# An antibody Fv against a glutaredoxin domain

The surface this antibody covers on its target, a glutaredoxin domain-containing protein, is a patchwork of helices and loops. Aromatic and aliphatic side chains lie among lysines and polar groups. All structures and changes in binding here come from computation, not experiment.

Target: MKKVSIYSTPWCVYCKMAKKFFEANKINFEEHDVASDAKSRDEMIKKTGQMGVPVIDVGGKIVIGFDQLKLKELLGLK

Starting Fv: VH: QVQLQQSAAELARPGASVKMSCKASGYSLTDLVIHWIKQRPGQGLEWIGYIYLESGLTEYNQKFRDKTTLTADKSSSTAYMQLSSLTSEDSAVYYCARPAGYSDVLAYWGQGTLVTVSA VL: QAVVTQESALTTSPGETVTLTCRSSTGAVALNGNANWVQEKPDHLFTGLIGGTSNRMPGVPARFSGSLIGDKAALTITGAQTEDEAIYFCALGYGKDRVFGGGTKLTVL

This is the structural model for those sequences.
Amino acid sequence: MKKVSIYSTPWCVYCKMAKKFFEANKINFEEHDVASDAKSRDEMIKKTGQMGVPVIDVGGKIVIGFDQLKLKELLGLK
Amino acid sequence: QVQLQQSAAELARPGASVKMSCKASGYSLTDLVIHWIKQRPGQGLEWIGYIYLESGLTEYNQKFRDKTTLTADKSSSTAYMQLSSLTSEDSAVYYCARPAGYSDVLAYWGQGTLVTVSA
Amino acid sequence: QAVVTQESALTTSPGETVTLTCRSSTGAVALNGNANWVQEKPDHLFTGLIGGTSNRMPGVPARFSGSLIGDKAALTITGAQTEDEAIYFCALGYGKDRVFGGGTKLTVL
């Protein structure tokens, strides 16, 4: 199973949608709240060069935004 | 070209209900989120809530939870907002807005639906 | 309950750099992580400029940039043009809610 991490904030609509997508597909994920955790925020900015969420890391491959088609491809989902 | 087409202006009496629509067209119609925003004359903007068309999932500003009902028809890429128990405080222009792509940003806005509540 | 505060009006001239700010009553804006900037032109013509504090929307001129300055979100127009005369709203997220500021009227003389 590929390691899945999501960088999110409490308000973020597409972060909420991404987490529901992971739950519906039984994908375990680690969540990083970049509003409250400055280290996670700096890490996200270093990885992506931008401050927008969600940022999803699937086994080292970065997906900016809740791009379902790309996520299905990376996770091997139909 | 991305467009949000809103329904025509509404004239209603106090106590009535109105239902307005917001039809999306153009690119990026999958996983569409539609936000609703209120602007009273001479006032700023108030965020009402959003609906995720794919699932019907909604979030409301608590101020509007008992005033508004957000629904959608994902097959026609259309979102709806119903205002209930109308008062003069509900007279405003109501906008729908959507993101560009998958970001949480109000990139594209509809032209607005004017609601006038008068006796 | 959160109040989002913007300058009520600012005046600039063509070619000048102007910065609009957006302050949260609850603390530093960085804690909200998703400042949005929206432009209103005459006849209720609304366009999103910036989301995620710094991400420029498609078709938005490069002279518009978003950032954090101290505890505020900021919209900077580098080389303002006469067509930039408009009202600019910021919006900040608070939990599940989004709160708009009162808007800044930018005049370009």

Numbering runs sequentially along each chain. Antibody residues carry the label VH or VL, and unlabelled residues belong to the target. Each variant is built on and compared with the reference, the best design so far.

## The heavy chain around Tyr14

Problem: VH Asp31 hydrogen-bonds to Tyr14 and Gln68, VH Tyr102 lies against Tyr14, Gly65, Phe66 and Asp67, and VH Asp104 bonds to the Val13 backbone. What do VH D31R, Y102F and D104Q do together?

Solution: This variant is expected to be a weaker binder, so the reference stays. It has no reliable modelled pose, and the loss cannot be traced to one mutation.

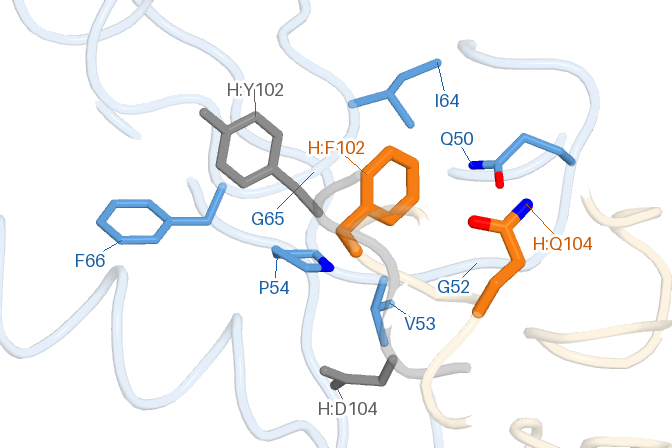
VH Y102F and D104Q, overlaid on the reference pose near Val53, Ile64 and Phe66, with old side chains gray, new ones orange and target residues blue. Throughout, dashed lines are the polar contacts of just the one model drawn; the text counts only contacts that most of the models share.

Problem: Near VH Asp31 and its bonds, VH Leu57 touches Lys16, Met17 and Lys20, while VH Pro99 meets Tyr14. How does VH D31N, L57T and P99E fare?

Solution: The trio is expected to help and becomes the reference. VH Asn31 keeps the hydrogen bonds and also leans on Tyr14, VH Thr57 retains only Met17, and VH Glu99 reaches Val13 and Tyr14. VH Tyr102 trades Phe66 and Asp67 for Ile64. A closer fit around Tyr14 may explain the gain.

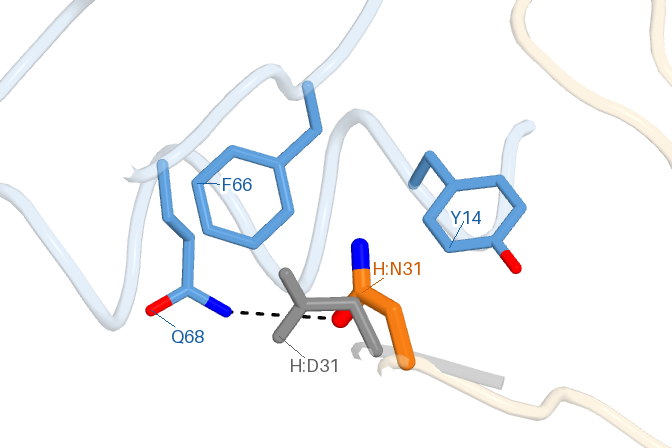
VH D31N with Tyr14, Phe66 and Gln68.

## The loops around Trp11 and Met51

Problem: VL Gly93 only grazes Trp11. What happens with VL G93I?

Solution: The mutation is expected to hurt and is dropped. Isoleucine does meet Trp11, and VH gains some contacts, but VL Gly95 loses its backbone bond to Trp11 and VL Thr53 leaves Met51. The added bulk probably displaces the light chain.

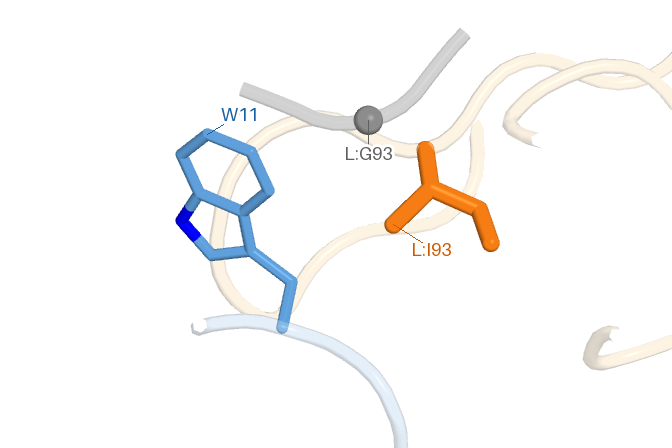
VL G93I beside Trp11.

Problem: VH Tyr102 now touches Ile64, VH Asp104 and VL Asn32 skim Trp11, and VL Ser54 has no stable partner. What comes of VH Y102A and D104Q with VL N32L and S54V?

Solution: The result is expected to be a much stronger binder and becomes the reference. VH Ala102 sits against Gly52 and forms a backbone-to-backbone hydrogen bond with Val53, while VH Gln104 meets Cys12. VL Leu32 reaches Val34, Arg41 and Met51, and VL Val54 also touches Met51.

Plausibly, alanine lets the heavy-chain loop approach the target backbone while the new hydrophobic side chains shelter the methionine from water. The individual contributions are not separated.

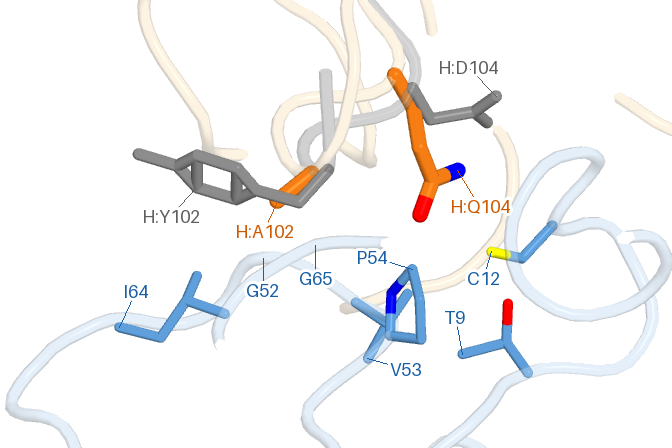
VH Y102A and D104Q near Cys12, Gly52, Val53 and Ile64.

## The helix bearing Val13 and Met17, and the light-chain flank

Problem: VH Tyr52 touches Met17 and hydrogen-bonds to Gln68. VL Leu31 brushes Arg41, and VL Gly33 brushes Trp11. What about VH Y52H with VL L31I and G33I?

Solution: These are expected to hurt badly, and the reference stands. VL Ile31 contacts Arg41 and Met51, but VL Ile33 still makes little contact. VH His52 keeps Met17 and loses the Gln68 bond, perhaps because it is too short, which may account for part of the loss.

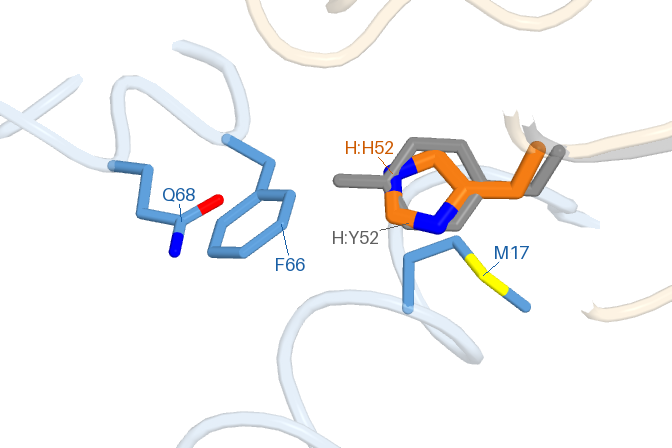
VH Y52H with Met17, Phe66 and Gln68.

Problem: VH Tyr50 covers Val13, VH Glu54 grazes Gln68, VH Thr57 meets Met17, and VL Leu32 touches Val34, Arg41 and Met51. How do VH Y50L, E54Y and T57F perform with VL L32R?

Solution: A far weaker binder is expected, with no dependable pose, and the variant is discarded. One suspect is the arginine, which could bring positive charge to a largely hydrophobic site beside Arg41.

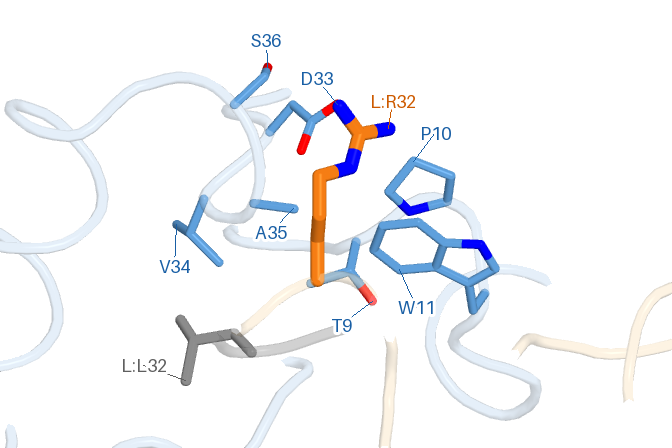
VL L32R overlaid on the reference pose, near Thr9, Trp11 and Val34.

## Contacts across both chains

Problem: VH Asn31 bonds to Tyr14, Gln68 and the Phe66 backbone. VH Glu99 contacts Val13 and Tyr14, and VL Gly93 skims Trp11. What follows from VH N31R and E99P with VL G93I?

Solution: The combination is expected to hurt severely and is not kept. Its pose is uncertain. Arginine may be too long for the site VH Asn31 fills, proline has no backbone NH to donate, and VL G93I is already unfavorable alone in an earlier design.

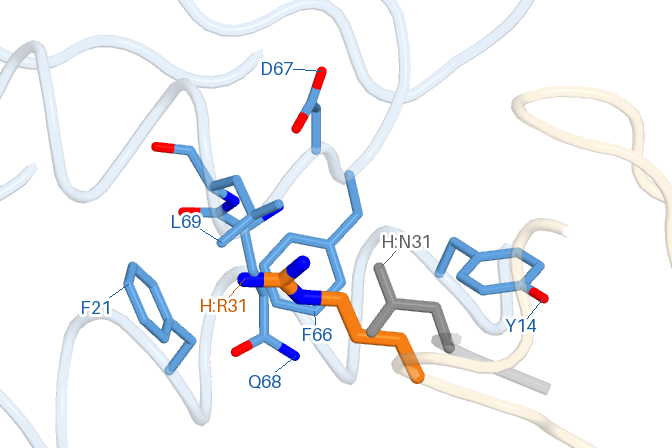
VH N31R overlaid on the reference pose, near Tyr14, Phe66 and Gln68.

Problem: VH Tyr50 rests on Val13 and VL Val54 on Met51. VL Asn55 lightly touches Met51 and Gly52, as VL Gly95 does Trp11. What is the effect of VH Y50K with VL V54I, N55I and G95K?

Solution: This variant is expected to be a much weaker binder, leaving the reference unchanged. No trustworthy pose emerges. Putting lysines near hydrophobic residues and Lys16 could be costly, though that is conjecture.

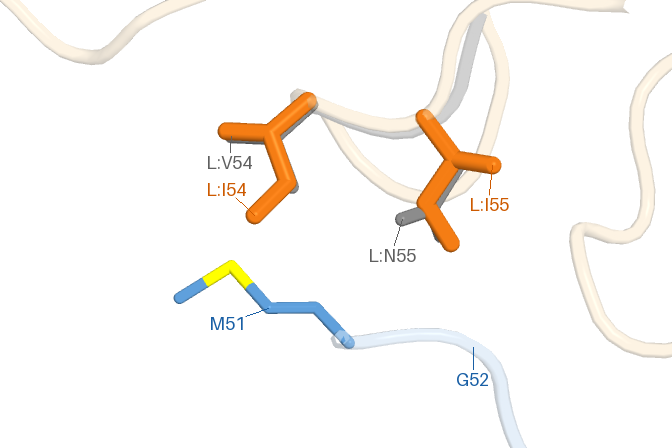
VL N55I and V54I overlaid on the reference pose, beside Met51 and Gly52.

Problem: VH Asn31 bonds to Tyr14, Phe66 and Gln68, VH Thr57 touches Met17, and VL Arg98 bonds to the Trp11 backbone. What do VH N31S and T57G do with VL R98V?

Solution: They are expected to hurt greatly and are set aside. The complex cannot be modelled with confidence. Each replacement is smaller, so lost reach is a possible cause.

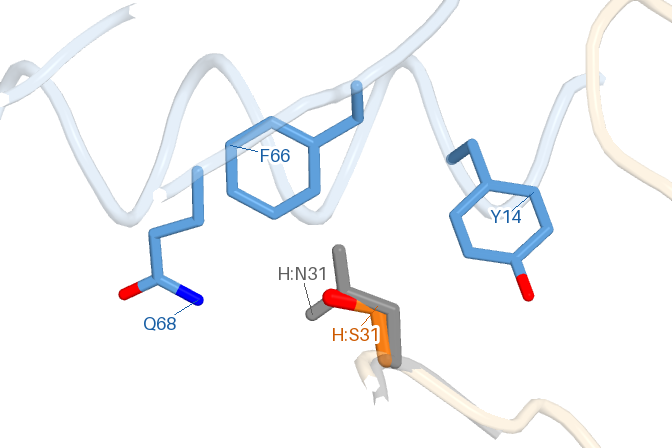
VH N31S with Tyr14, Phe66 and Gln68.

## Beside Tyr14 and Val13

Problem: VH Gly101 makes only glancing contact with Tyr14 and Val53. How does VH G101Q compare?

Solution: It is expected to be a stronger binder and becomes the reference. Glutamine lies against Tyr14, Gly65 and Phe66 and hydrogen-bonds to the Phe66 backbone. It likely fills an empty space while satisfying a polar group. The gain comes despite VL Lys96 now sitting near the similarly charged Lys16.

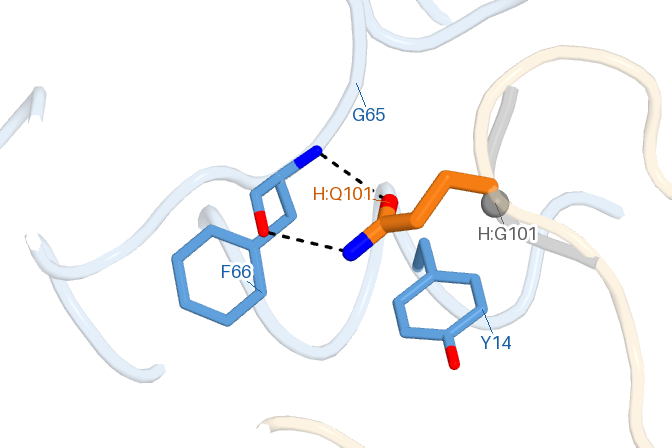
VH G101Q with Tyr14, Gly65 and Phe66.

Problem: VH Tyr50 sits against Val13. What does VH Y50M do on its own?

Solution: The swap is expected to hurt substantially and is rejected. Methionine still touches Val13, and VL Lys96 moves away from Lys16, so the contacts do not explain the loss. A rigid ring may support this site better than a flexible chain.

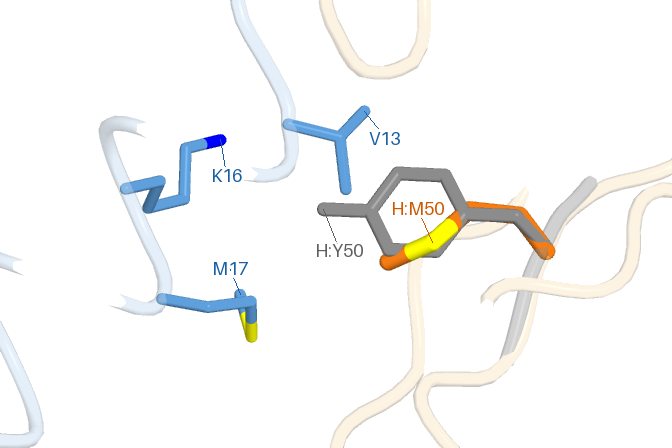
VH Y50M with Val13, Lys16 and Met17.

## The Trp11 and Gly52 loops

Problem: VL Gly33 just brushes Trp11. What changes with VL G33Q?

Solution: Binding is expected to stay about the same, and the reference is retained. Glutamine meets Trp11, but VL Asn34 loses it, and VL Leu32 exchanges Arg41 for Thr9. The gains and losses appear to cancel.

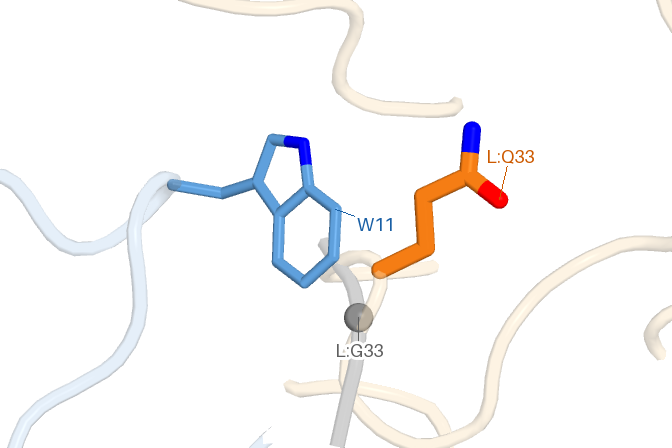
VL G33Q beside Trp11.

Problem: VH Ala102 touches Gly52 and bonds to the Val53 backbone, VL Gly95 grazes Trp11, and VL Lys96 lies near Lys16. Where do VH A102Q and VL G95Y and K96Y lead?

Solution: Little difference in binding is expected, so none is carried forward. VH Gln102 keeps the Val53 bond and adds bonds to Gln50 and the Gly52 and Gly65 backbones. VL Tyr95 reaches Pro10 and Lys16, while VL Tyr96 finds no lasting partner. The new bonds may only repay the cost of stripping water from polar groups.

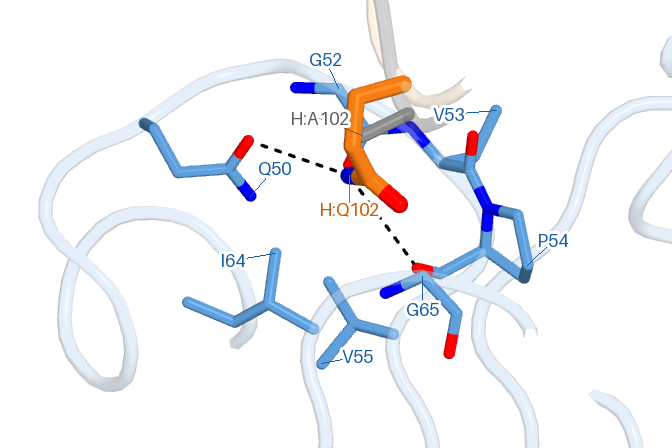
VH A102Q near Gln50, Gly52, Val53 and Gly65.

## The face formed by Val13, Tyr14 and Met17

Problem: VH Val33 contacts Val13 and Tyr14, with a backbone hydrogen bond to the latter. What is the result of VH V33N?

Solution: A far weaker binder is expected, and valine stays. Asparagine preserves these contacts, and VH Tyr52 even gains Tyr14. The likely cost is burying a polar amide against a hydrophobic surface.

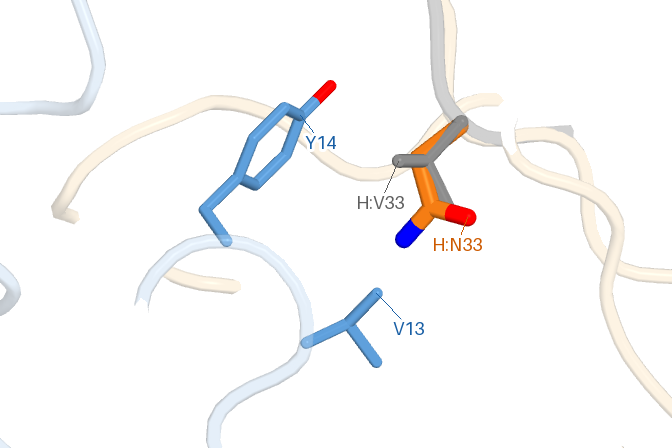
VH V33N with Val13 and Tyr14.

Problem: VH Tyr50 covers Val13, VH Tyr52 touches Met17 and bonds to Gln68, and VL Asn55 skims Met51 and Gly52. What do VH Y50I and Y52F do with VL N55G?

Solution: They are expected to hurt markedly and are dropped. VH Ile50 and VH Phe52 keep the hydrophobic contacts, but VL Gly55 makes no stable contact. Gln68 loses its bonds to both VH position 52 and VH Asn31. The missing tyrosine hydroxyl and the lost ring at VH position 50 may both contribute.

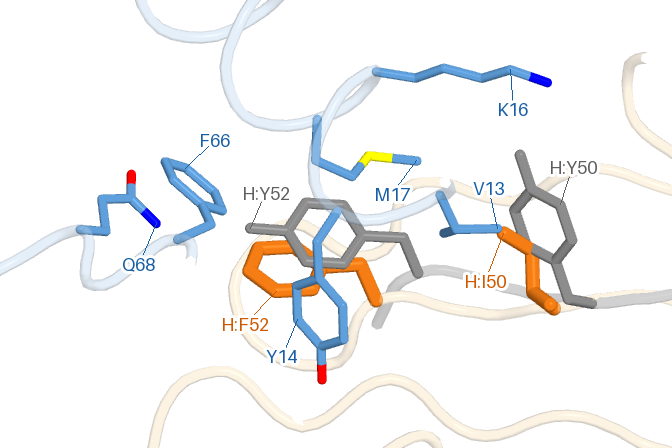
VH Y52F and Y50I near Val13, Met17 and Gln68.

## What this target wants

The best design carries VH D31N, L57T, P99E, G101Q, Y102A and D104Q, plus VL N32L and S54V. It is expected to be a much stronger binder than the starting Fv, and its interface is modelled with confidence.

Final Fv: VH: QVQLQQSAAELARPGASVKMSCKASGYSLTNLVIHWIKQRPGQGLEWIGYIYLESGTTEYNQKFRDKTTLTADKSSSTAYMQLSSLTSEDSAVYYCAREAQASQVLAYWGQGTLVTVSA VL: QAVVTQESALTTSPGETVTLTCRSSTGAVALLGNANWVQEKPDHLFTGLIGGTVNRMPGVPARFSGSLIGDKAALTITGAQTEDEAIYFCALGYGKDRVFGGGTKLTVL

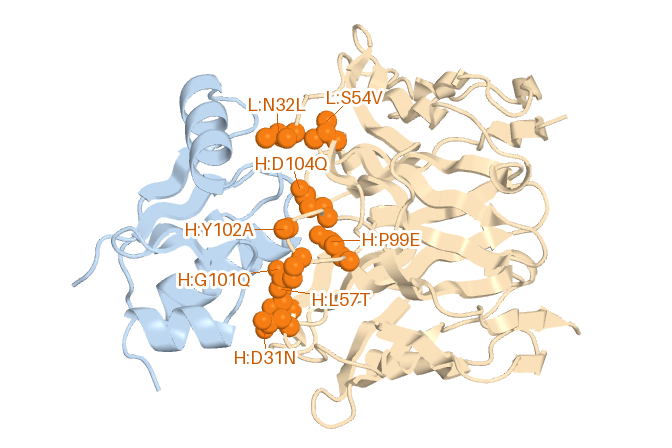
The final complex, with the target pale blue, the binder pale orange and side chains that differ from the start shown as orange spheres.

The predictions favor hydrophobic cover for Val13 and Tyr14, from VH Val33 and VH Tyr50, bordered by well-placed polar groups. VH Gln101 bonds to the Phe66 backbone, VH Asn31 and VH Tyr52 bond to Gln68, and VH Glu59 forms a salt bridge with Lys16. The clearest evidence is for VH positions 33, 50 and 101, each tested alone.

With less certainty, they favor VH Glu99 beside Tyr14, aliphatic VL Leu32 and VL Val54 around Met51, and a backbone bond from VH position 102 to Val53, which both alanine and glutamine allow.

They disfavor replacing either VH Tyr50 or VH Tyr52, putting a polar amide at VH position 33, or crowding Trp11 with isoleucine at VL position 93. Every variant that introduces arginine or lysine is also expected to be a weaker binder, though always alongside other mutations. Extra contacts alone bring no dependable predicted gain: a side chain must suit its surroundings and leave its neighbors well placed.